Mutating a nanobody against a phosphopantetheine-containing protein

The target is a phosphopantetheine-containing protein from Gammaproteobacteria.

Target sequence: MHKHEFIALVEDFMDIKLTESAMSMQLVDLEGWDSLHAVRLLSELEMLTGHPVPIPAFLKANTLGDIHRLATLEEAL

Starting nanobody, numbered sequentially along the chain: QVQLVESGGGLVQAGDSLRLSCAASGLTSSNNRMGWFRQAPGREREFVASISTRGVTFYGTDSVKGRFAISRDNAKNTMYLQMNSLKPEDTAVYYCAALDYSSGGGPTRYWGQGTQVTVSS

Modelled complex:
């Protein structure tokens, strides 16, 4: 999944606008981000990739870029 | 109960077009994502395309992106896949899927039974 596609996915389900600099922003600083958005993003990523995102690795993510790297890994179970 | 019913599959020749439909019933929210997956014999199921209720689309591969177009009619809860310039490698069972977001709960994923698409050379 390319960076621009990942950003478009987040913009769509959060109904916000982002730039590529948002990839390095801390999730806690992302306006509107909460645990419900985290669960929804996991589900969107599973739908698009056909593979579950590892929950322990997702919980360690601090930025959107961290989550994007998880979505591009071929190590999904 | 949520049900997804695919239709429009069949046998066609290379270069032909085909349109798949997926009629959804029982989806509980106005905020959902529908999509198409396909599985050829002996291969893993692969993502083809998806579309949100806002009309935002994603495609699995560049080959599909140039030839396939996903759309939906929110009033009918029906999603479509227009497949143009079909190739023998597009031969697969095509599955409809939906990711439904209910208020107060987490997302739920649903699958259809699939429709066969066969492209002969």
């Amino acid at each position: 999944m390319h960076k621009h596609e990942f950003i478009a996915l987040v913009e769509d389900f959060m109904d916000i606008k982002l730039t590529e600099s948002a990839m390095s922003m801390q999730l806690v600083d992302l306006e509107g981000w909460d645990s419900l958005h985290a669960v929804r993003l996991l589900s969107e990523l599973e739908m698009l990739t056909g593979h579950p995102v590892p929950i322990p690795a997702f919980l360690k993510a601090n930025t959107l870029g961290d989550i994007h790297r998880l979505a591009t890994l071929e190590e999904a179970l | 109960q949520v049900q997804l019913v695919e239709s429009g599959g069949g046998l066609v020749q290379a270069g032909d077009s085909l349109r798949l439909s997926c009629a959804a019933s029982g989806l509980t929210s106005s905020n959902n994502r529908m999509g198409w997956f396909r599985q050829a014999p002996g291969r893993e199921r692969e993502f083809v395309a998806s579309i949100s209720t806002r009309g935002v689309t994603f495609y699995g591969t560049d080959s599909v992106k140039g030839r396939f177009a996903i759309s939906r009619d929110n009033a009918k809860n029906t999603m479509y896949l227009q497949m143009n310039s079909l190739k023998p490698e597009d031969t697969a069972v095509y599955y409809c899927a939906a990711l439904d977001y209910s208020s107060g709960g987490g997302p739920t994923r649903y699958w259809g039974q699939g429709t066969q698409v066969t492209v002969s050379s």

All structures and effects on binding here are computed predictions, not measurements.

Is F58T favourable for binding? In the starting design, our reference, Phe58 of CDR2 rests against the target's Glu5, Ala8, Leu9 and Leu48.

Result: No, it is predicted to be unfavourable. The mutant has no reliable docked position, probably because threonine is too small and polar to cover this largely hydrophobic patch.

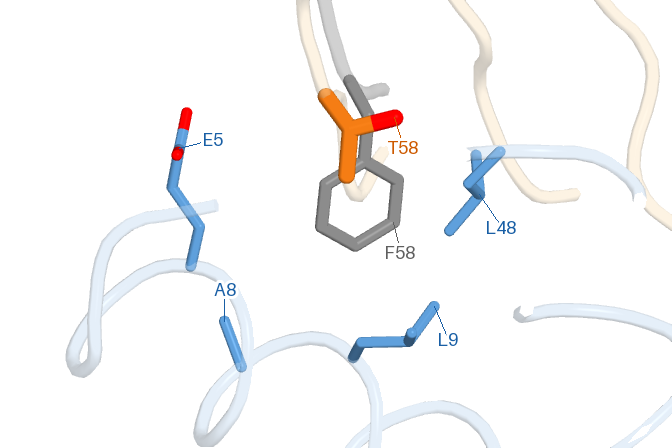
F58T beside the target's Glu5, Ala8, Leu9 and Leu48, with the old side chain gray, the new one orange and target residues blue. Each close-up shows one of several predicted models, with close polar atoms joined by dashes; the text follows the consensus of the predictions, so the two can differ.

Does Y101F weaken binding? Tyr101 in CDR3 lies against the target's Arg40 and Glu44 and hydrogen-bonds to the latter.

Result: No, predicted binding is about the same, and the reference stays. Phenylalanine keeps only the Arg40 contact, so the hydrogen bond seems to add little.

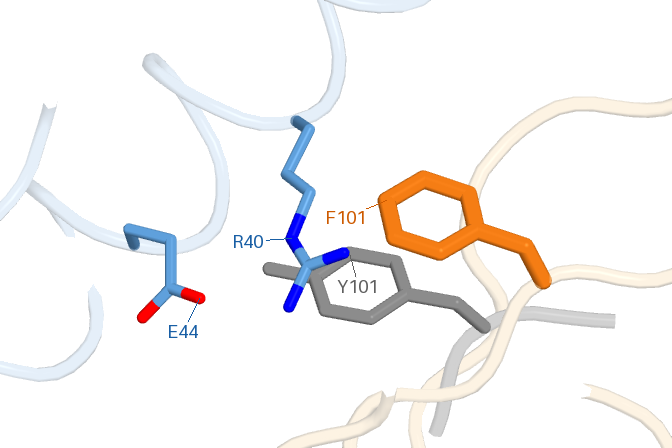
Y101F with the target's Arg40 and Glu44.

Is L99R a gain, a loss or neutral? Leu99 in CDR3 sits on the target's Ser43, Glu44 and Met47.

Result: A large predicted loss, with no dependable pose. Despite the acidic Glu44 nearby, a long, charged side chain probably fits poorly where leucine lay snugly against the helix.

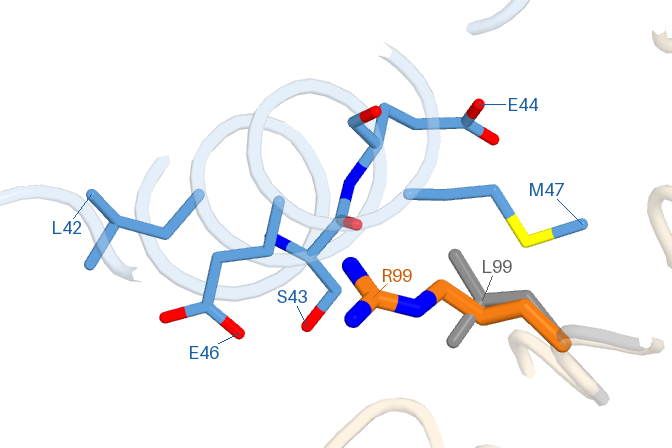
L99R laid onto the reference pose, with the target's Ser43, Glu44 and Met47.

Would R33V/S52N/R54H/A97W help binding? Arg33 forms salt bridges with the target's Asp12 and Glu44 and touches Met47. Ser52 and Arg54 both hydrogen-bond to Asp12, with Arg54 adding a salt bridge there and touching Asp15. Ala97 only grazes Met47.

Result: No, the prediction is much worse, and the docking is uncertain. Disrupting the polar network around Asp12 is a plausible cause, but no single mutation can be blamed.

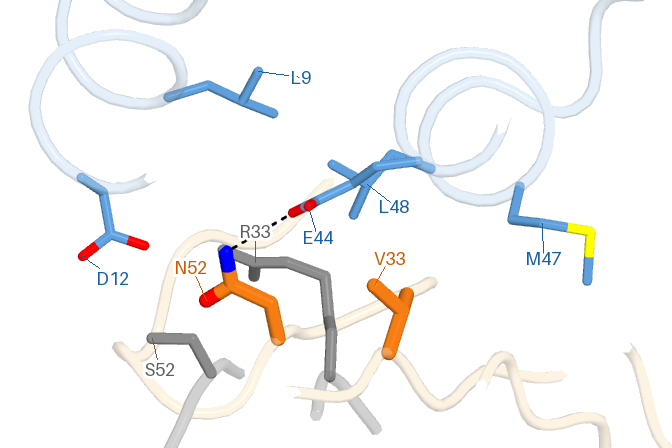
R33V and S52N near the target's Asp12, Glu44 and Met47.

Does G35Q weaken binding? Gly35 in CDR1 is just within reach of the target's Met47.

Result: Yes, predicted binding falls sharply, and no convincing complex forms. Glutamine is probably too long and polar for the space beside Met47.

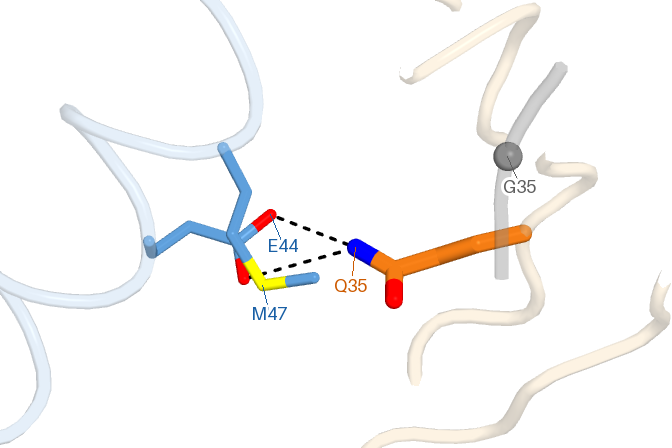
G35Q with the target's Glu44 and Met47.

How does V56L rate: gain, loss or neutral? Val56 in CDR2 leans on the target's Asp12.

Result: A predicted gain, and the new reference. Leucine reaches Ala8 as well as Asp12, and the nanobody's Asn31 gains a hydrogen bond to the backbone of the target's Phe13. Arg54 loses its Asp12 salt bridge and Phe58 its Ala8 contact, but leucine's longer reach seems to outweigh this.

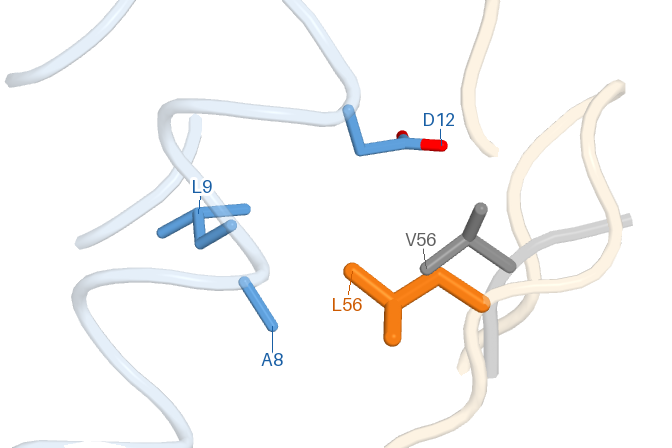
V56L with the target's Ala8, Leu9 and Asp12.

Is R54Y/L56R/F58W/L99K a favourable change? Arg54 now hydrogen-bonds to the target's Asp12 backbone and pairs with Asp15. Leu56 covers Ala8 and Asp12, Phe58 covers Glu5, Leu9 and Leu48, and Leu99 covers Ser43, Glu44 and Met47.

Result: No, it is predicted to be highly unfavourable, without a trustworthy pose. Lysine at 99 may repeat arginine's problem, though the four mutations cannot be separated.

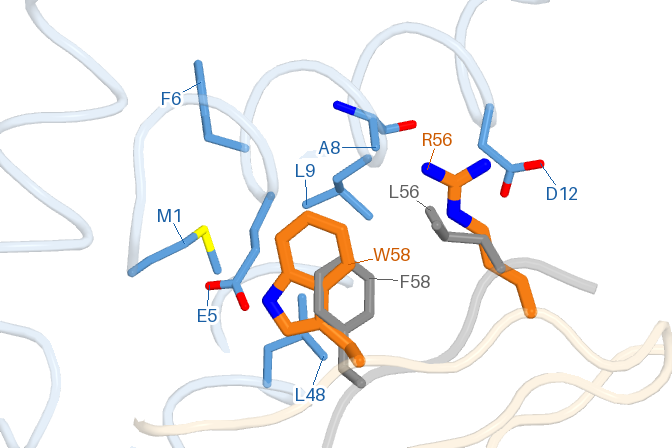
F58W and L56R near the target's Ala8, Leu9, Asp12 and Leu48.

Does R109M weaken binding? Arg109 in CDR3 hydrogen-bonds to the backbone of the target's Ser43 and lies along Glu46 and Met47.

Result: No, it strengthens predicted binding and joins the reference. Methionine keeps only the Met47 contact. A flexible, nonpolar side chain may suit that hydrophobic neighbour better than a charged one.

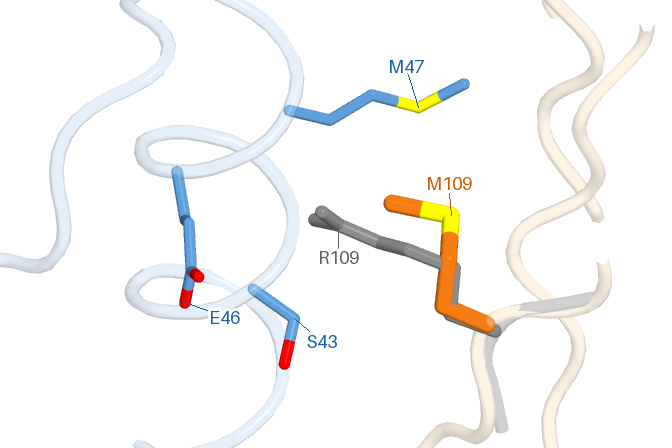
R109M with the target's Ser43, Glu46 and Met47.

Does M34L/G35A/R54F/Y101V count as a gain, a loss or neutral? Met34 and Gly35 merely brush the target's Met47, Arg54 makes its polar bonds to Asp12 and Asp15, and Tyr101 touches Arg40.

Result: A predicted gain, and all four enter the reference. Ala35 meets Met47 and Phe54 lies over Asp12 and Asp15, while Leu34 and Val101 make no lasting target contact. Framework residue Phe47 gains Met47 and Leu99 gains Arg40, though Phe58 loses Glu5 and Pro107 loses Ser43. Closer packing around Met47 may help, but this mutant alone cannot assign credit.

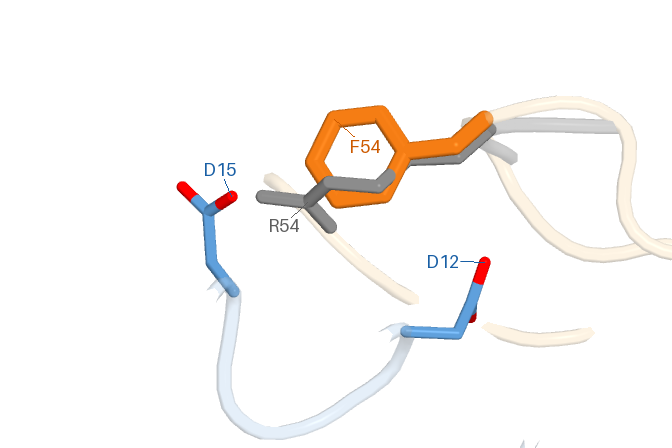
R54F with the target's Asp12 and Asp15.

Is the reversion A35G favourable? Ala35 rests against the target's Met47.

Result: No, it is predicted to be unfavourable. Glycine hardly reaches Met47, and the contacts of Phe47 with Met47 and Leu99 with Arg40 disappear. Alanine's methyl group seems to fill a gap too small for glutamine.

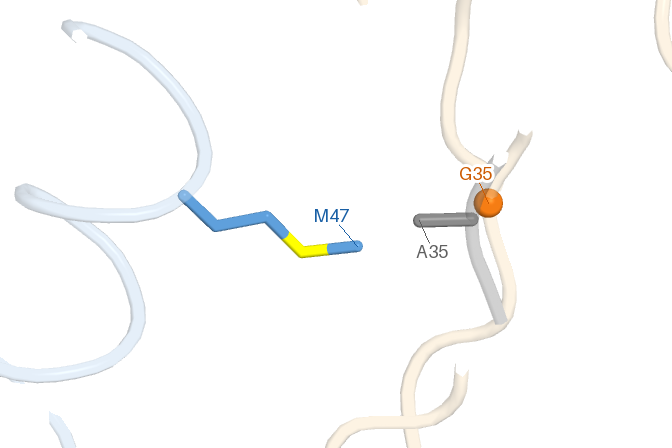
A35G with the target's Met47.

Does the reversion V101Y weaken binding? Val101 has no consistent contact with the target.

Result: Yes, greatly, according to the prediction. Tyrosine touches the target's Arg40 and hydrogen-bonds to Glu44, and Pro107 regains Ser43. However, Leu99 and Pro107 both lose Arg40, and Phe54 loses Asp15. In this reference, the ring may keep its neighbours from seating well.

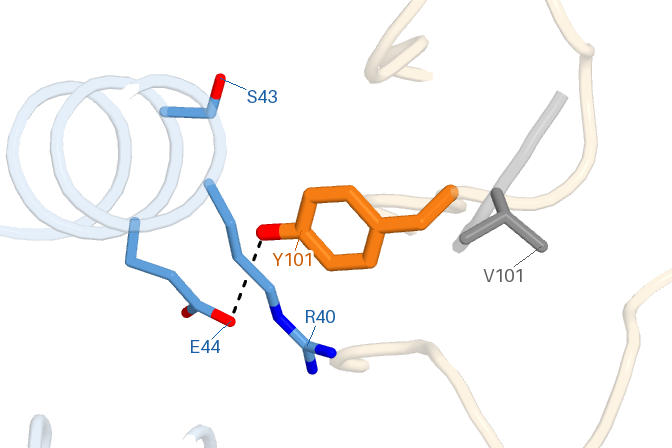
V101Y with the target's Arg40, Ser43 and Glu44.

Gain, loss or neutral for F58I? Phe58 now covers the target's Leu9 and Leu48.

Result: A large predicted loss, leaving the pose unresolved. Together with threonine, this suggests that the patch needs a broad, flat ring, and that hydrophobicity alone is not enough.

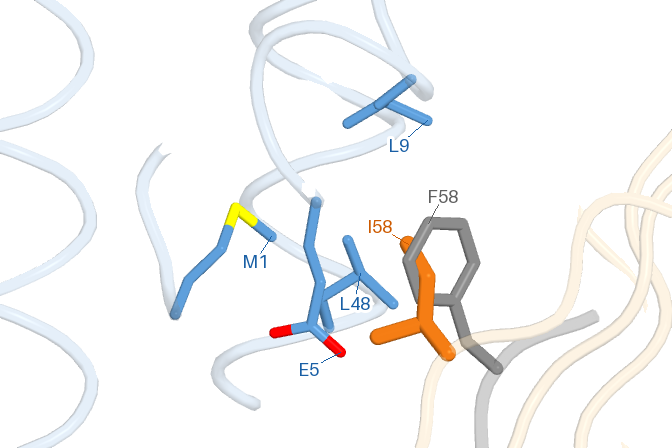
F58I with the target's Leu9 and Leu48.

Would G106L favour binding? Gly106 in CDR3 only skims the target's Leu36.

Result: Yes, it is predicted to be favourable, and it becomes the reference. Leucine settles on the target's Val39, and Arg33 packs more closely against Glu44. The new side chain probably covers hydrophobic surface that glycine left exposed.

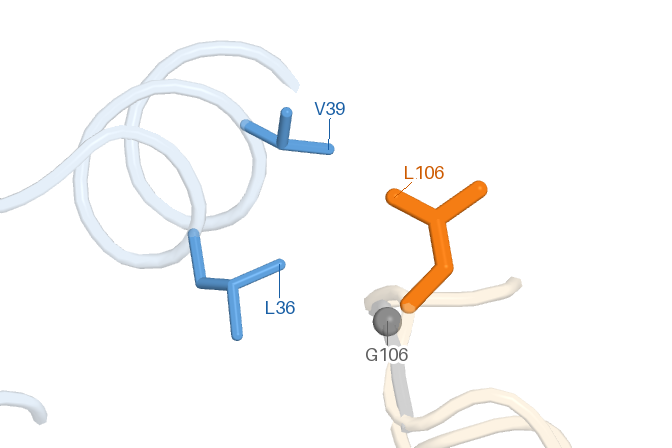
G106L with the target's Leu36 and Val39.

Does M109W weaken binding? Met109 touches the target's Met47.

Result: Yes, predicted binding drops. Tryptophan keeps Met47 and hydrogen-bonds to the Ser43 backbone, and Phe58 reaches the target's Met1. But Ala35 and Leu99 lose Met47, and Arg33 comes close to the target's like-charged Arg40. The bulky ring seems to shift the interface.

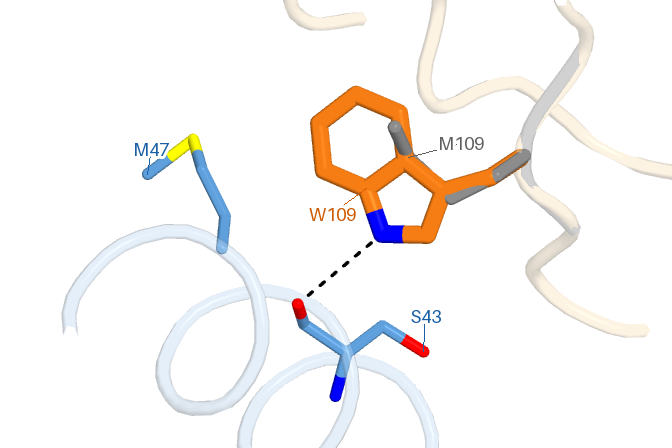
M109W with the target's Ser43 and Met47.

Is M109F, which replaces the same methionine beside the target's Met47, a gain, a loss or neutral?

Result: A predicted loss. Phenylalanine touches Ser43 and Met47, but Leu106 comes away from the target's Val39. Both rings tried here cost contacts elsewhere, suggesting that methionine's slim, flexible shape matters.

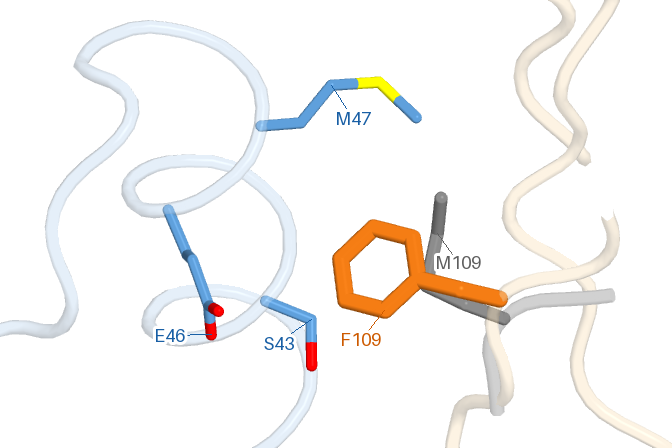
M109F with the target's Ser43, Glu46 and Met47.

Is L56Y good for binding? Leu56 lies against the target's Ala8 and Asp12.

Result: No, it is predicted to be much worse, with no well-defined placement. The site apparently has room for leucine in place of valine, but not for tyrosine's rigid ring.

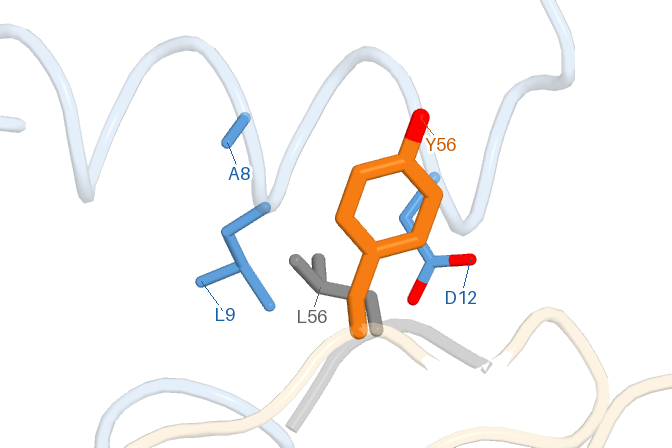
L56Y with the target's Ala8, Leu9 and Asp12.

Does N31D weaken binding? Asn31 in CDR1 hydrogen-bonds to the backbone of the target's Asp12 and Phe13, and its own backbone bonds to Arg40.

Result: Yes, the predicted weakening is large. Aspartate forms a salt bridge with Arg40 but loses those hydrogen bonds. Phe58 regains Glu5, while Phe54 loses Asp15 and Leu99 loses Arg40 and Met47. The likely reason is that aspartate cannot donate hydrogen bonds to backbone carbonyls, and it brings negative charge near Asp12.

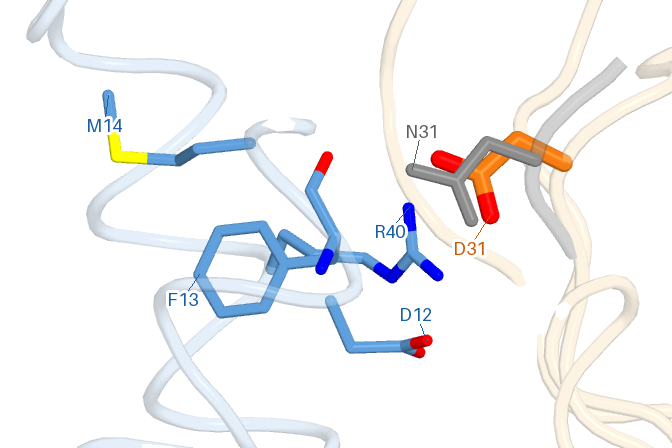
N31D with the target's Asp12, Phe13 and Arg40.

Where does N32I/S52R/G105P/L106V fall: gain, loss or neutral? Asn32 and Gly105 lightly touch the target's Arg40 and Leu36, respectively. Ser52 hydrogen-bonds to Asp12, and Leu106 sits on Val39.

Result: A large predicted loss, with no credible docking. Arginine may crowd Asp12, or proline may distort CDR3, but the individual effects are unknown.

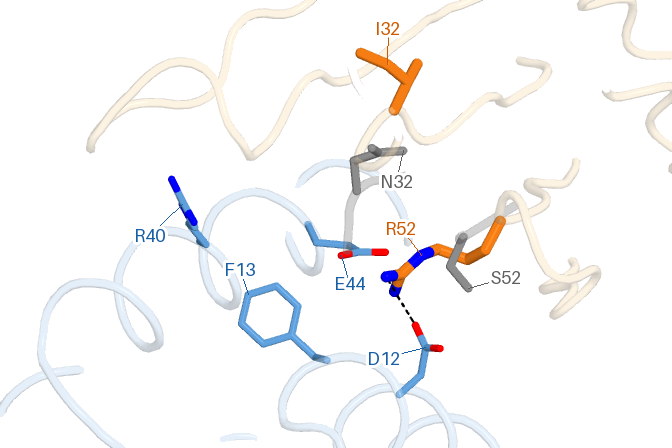
S52R and N32I near the target's Asp12, Phe13, Arg40 and Glu44.

Is N31S/R33Y/S50Y/L106N favourable? Asn31 bonds to the target's Asp12, Phe13 and Arg40, and Arg33 bridges Asp12 and Glu44 while touching Met47. Ser50 grazes Met47, and Leu106 covers Val39.

Result: No, it is predicted to be very unfavourable, and the pose is again uncertain. Lost polar anchors, crowding by the tyrosines and the loss of leucine on Val39 could all contribute.

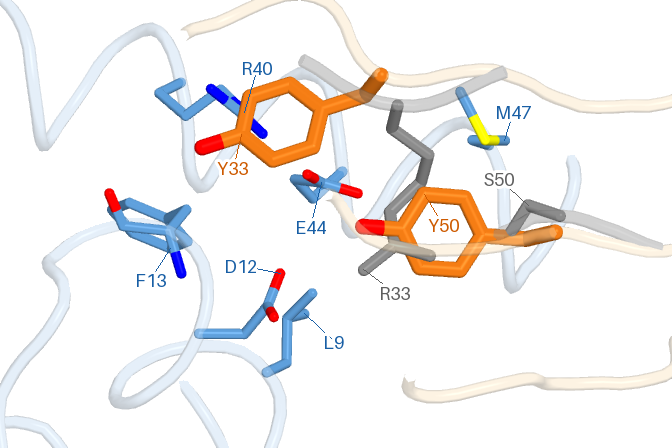
R33Y and S50Y laid onto the reference pose, near the target's Asp12, Glu44 and Met47.

The best design is the reference as it stands after G106L, carrying M34L/G35A/R54F/V56L/Y101V/G106L/R109M. Its interface is confidently modelled, and it is predicted to bind far better than the starting nanobody.

Final sequence: QVQLVESGGGLVQAGDSLRLSCAASGLTSSNNRLAWFRQAPGREREFVASISTFGLTFYGTDSVKGRFAISRDNAKNTMYLQMNSLKPEDTAVYYCAALDVSSGGLPTMYWGQGTQVTVSS

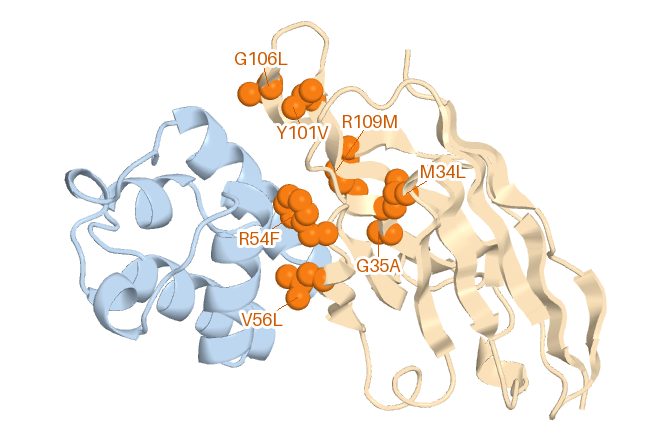
The final complex, with the target pale blue, the nanobody pale orange and side chains that differ from the start as orange spheres.

The predictions favour close hydrophobic packing around the target's Met47, supplied by the nanobody's Ala35, Phe37, Phe47, Leu99 and Met109. Size matters: alanine at 35, leucine at 99 and flexible methionine at 109 fare best among those tried. They also favour phenylalanine at 58 over the target's Leu9 and Leu48, leucine at 56 on Ala8 and Asp12, and leucine at 106, next to Pro107, on Val39. Valine at 101 appears to leave its neighbours room to reach Arg40.

On the polar side, the favoured design keeps Asn31 bonded to the target's Asp12 and Phe13 backbone, Arg33 between Asp12 and Glu44, and Ser52 on Asp12. Of these, only Asn31 is tested alone, and the benefit of Phe54 and Leu34 is likewise not isolated.

The predictions argue against positive charge at nanobody position 99, negative charge at 31, glutamine at 35, smaller branched side chains at 58, and aromatic rings at 56, 109 and, in the improved design, 101. For this target, an added hydrogen bond or salt bridge does not appear to repay disturbed packing.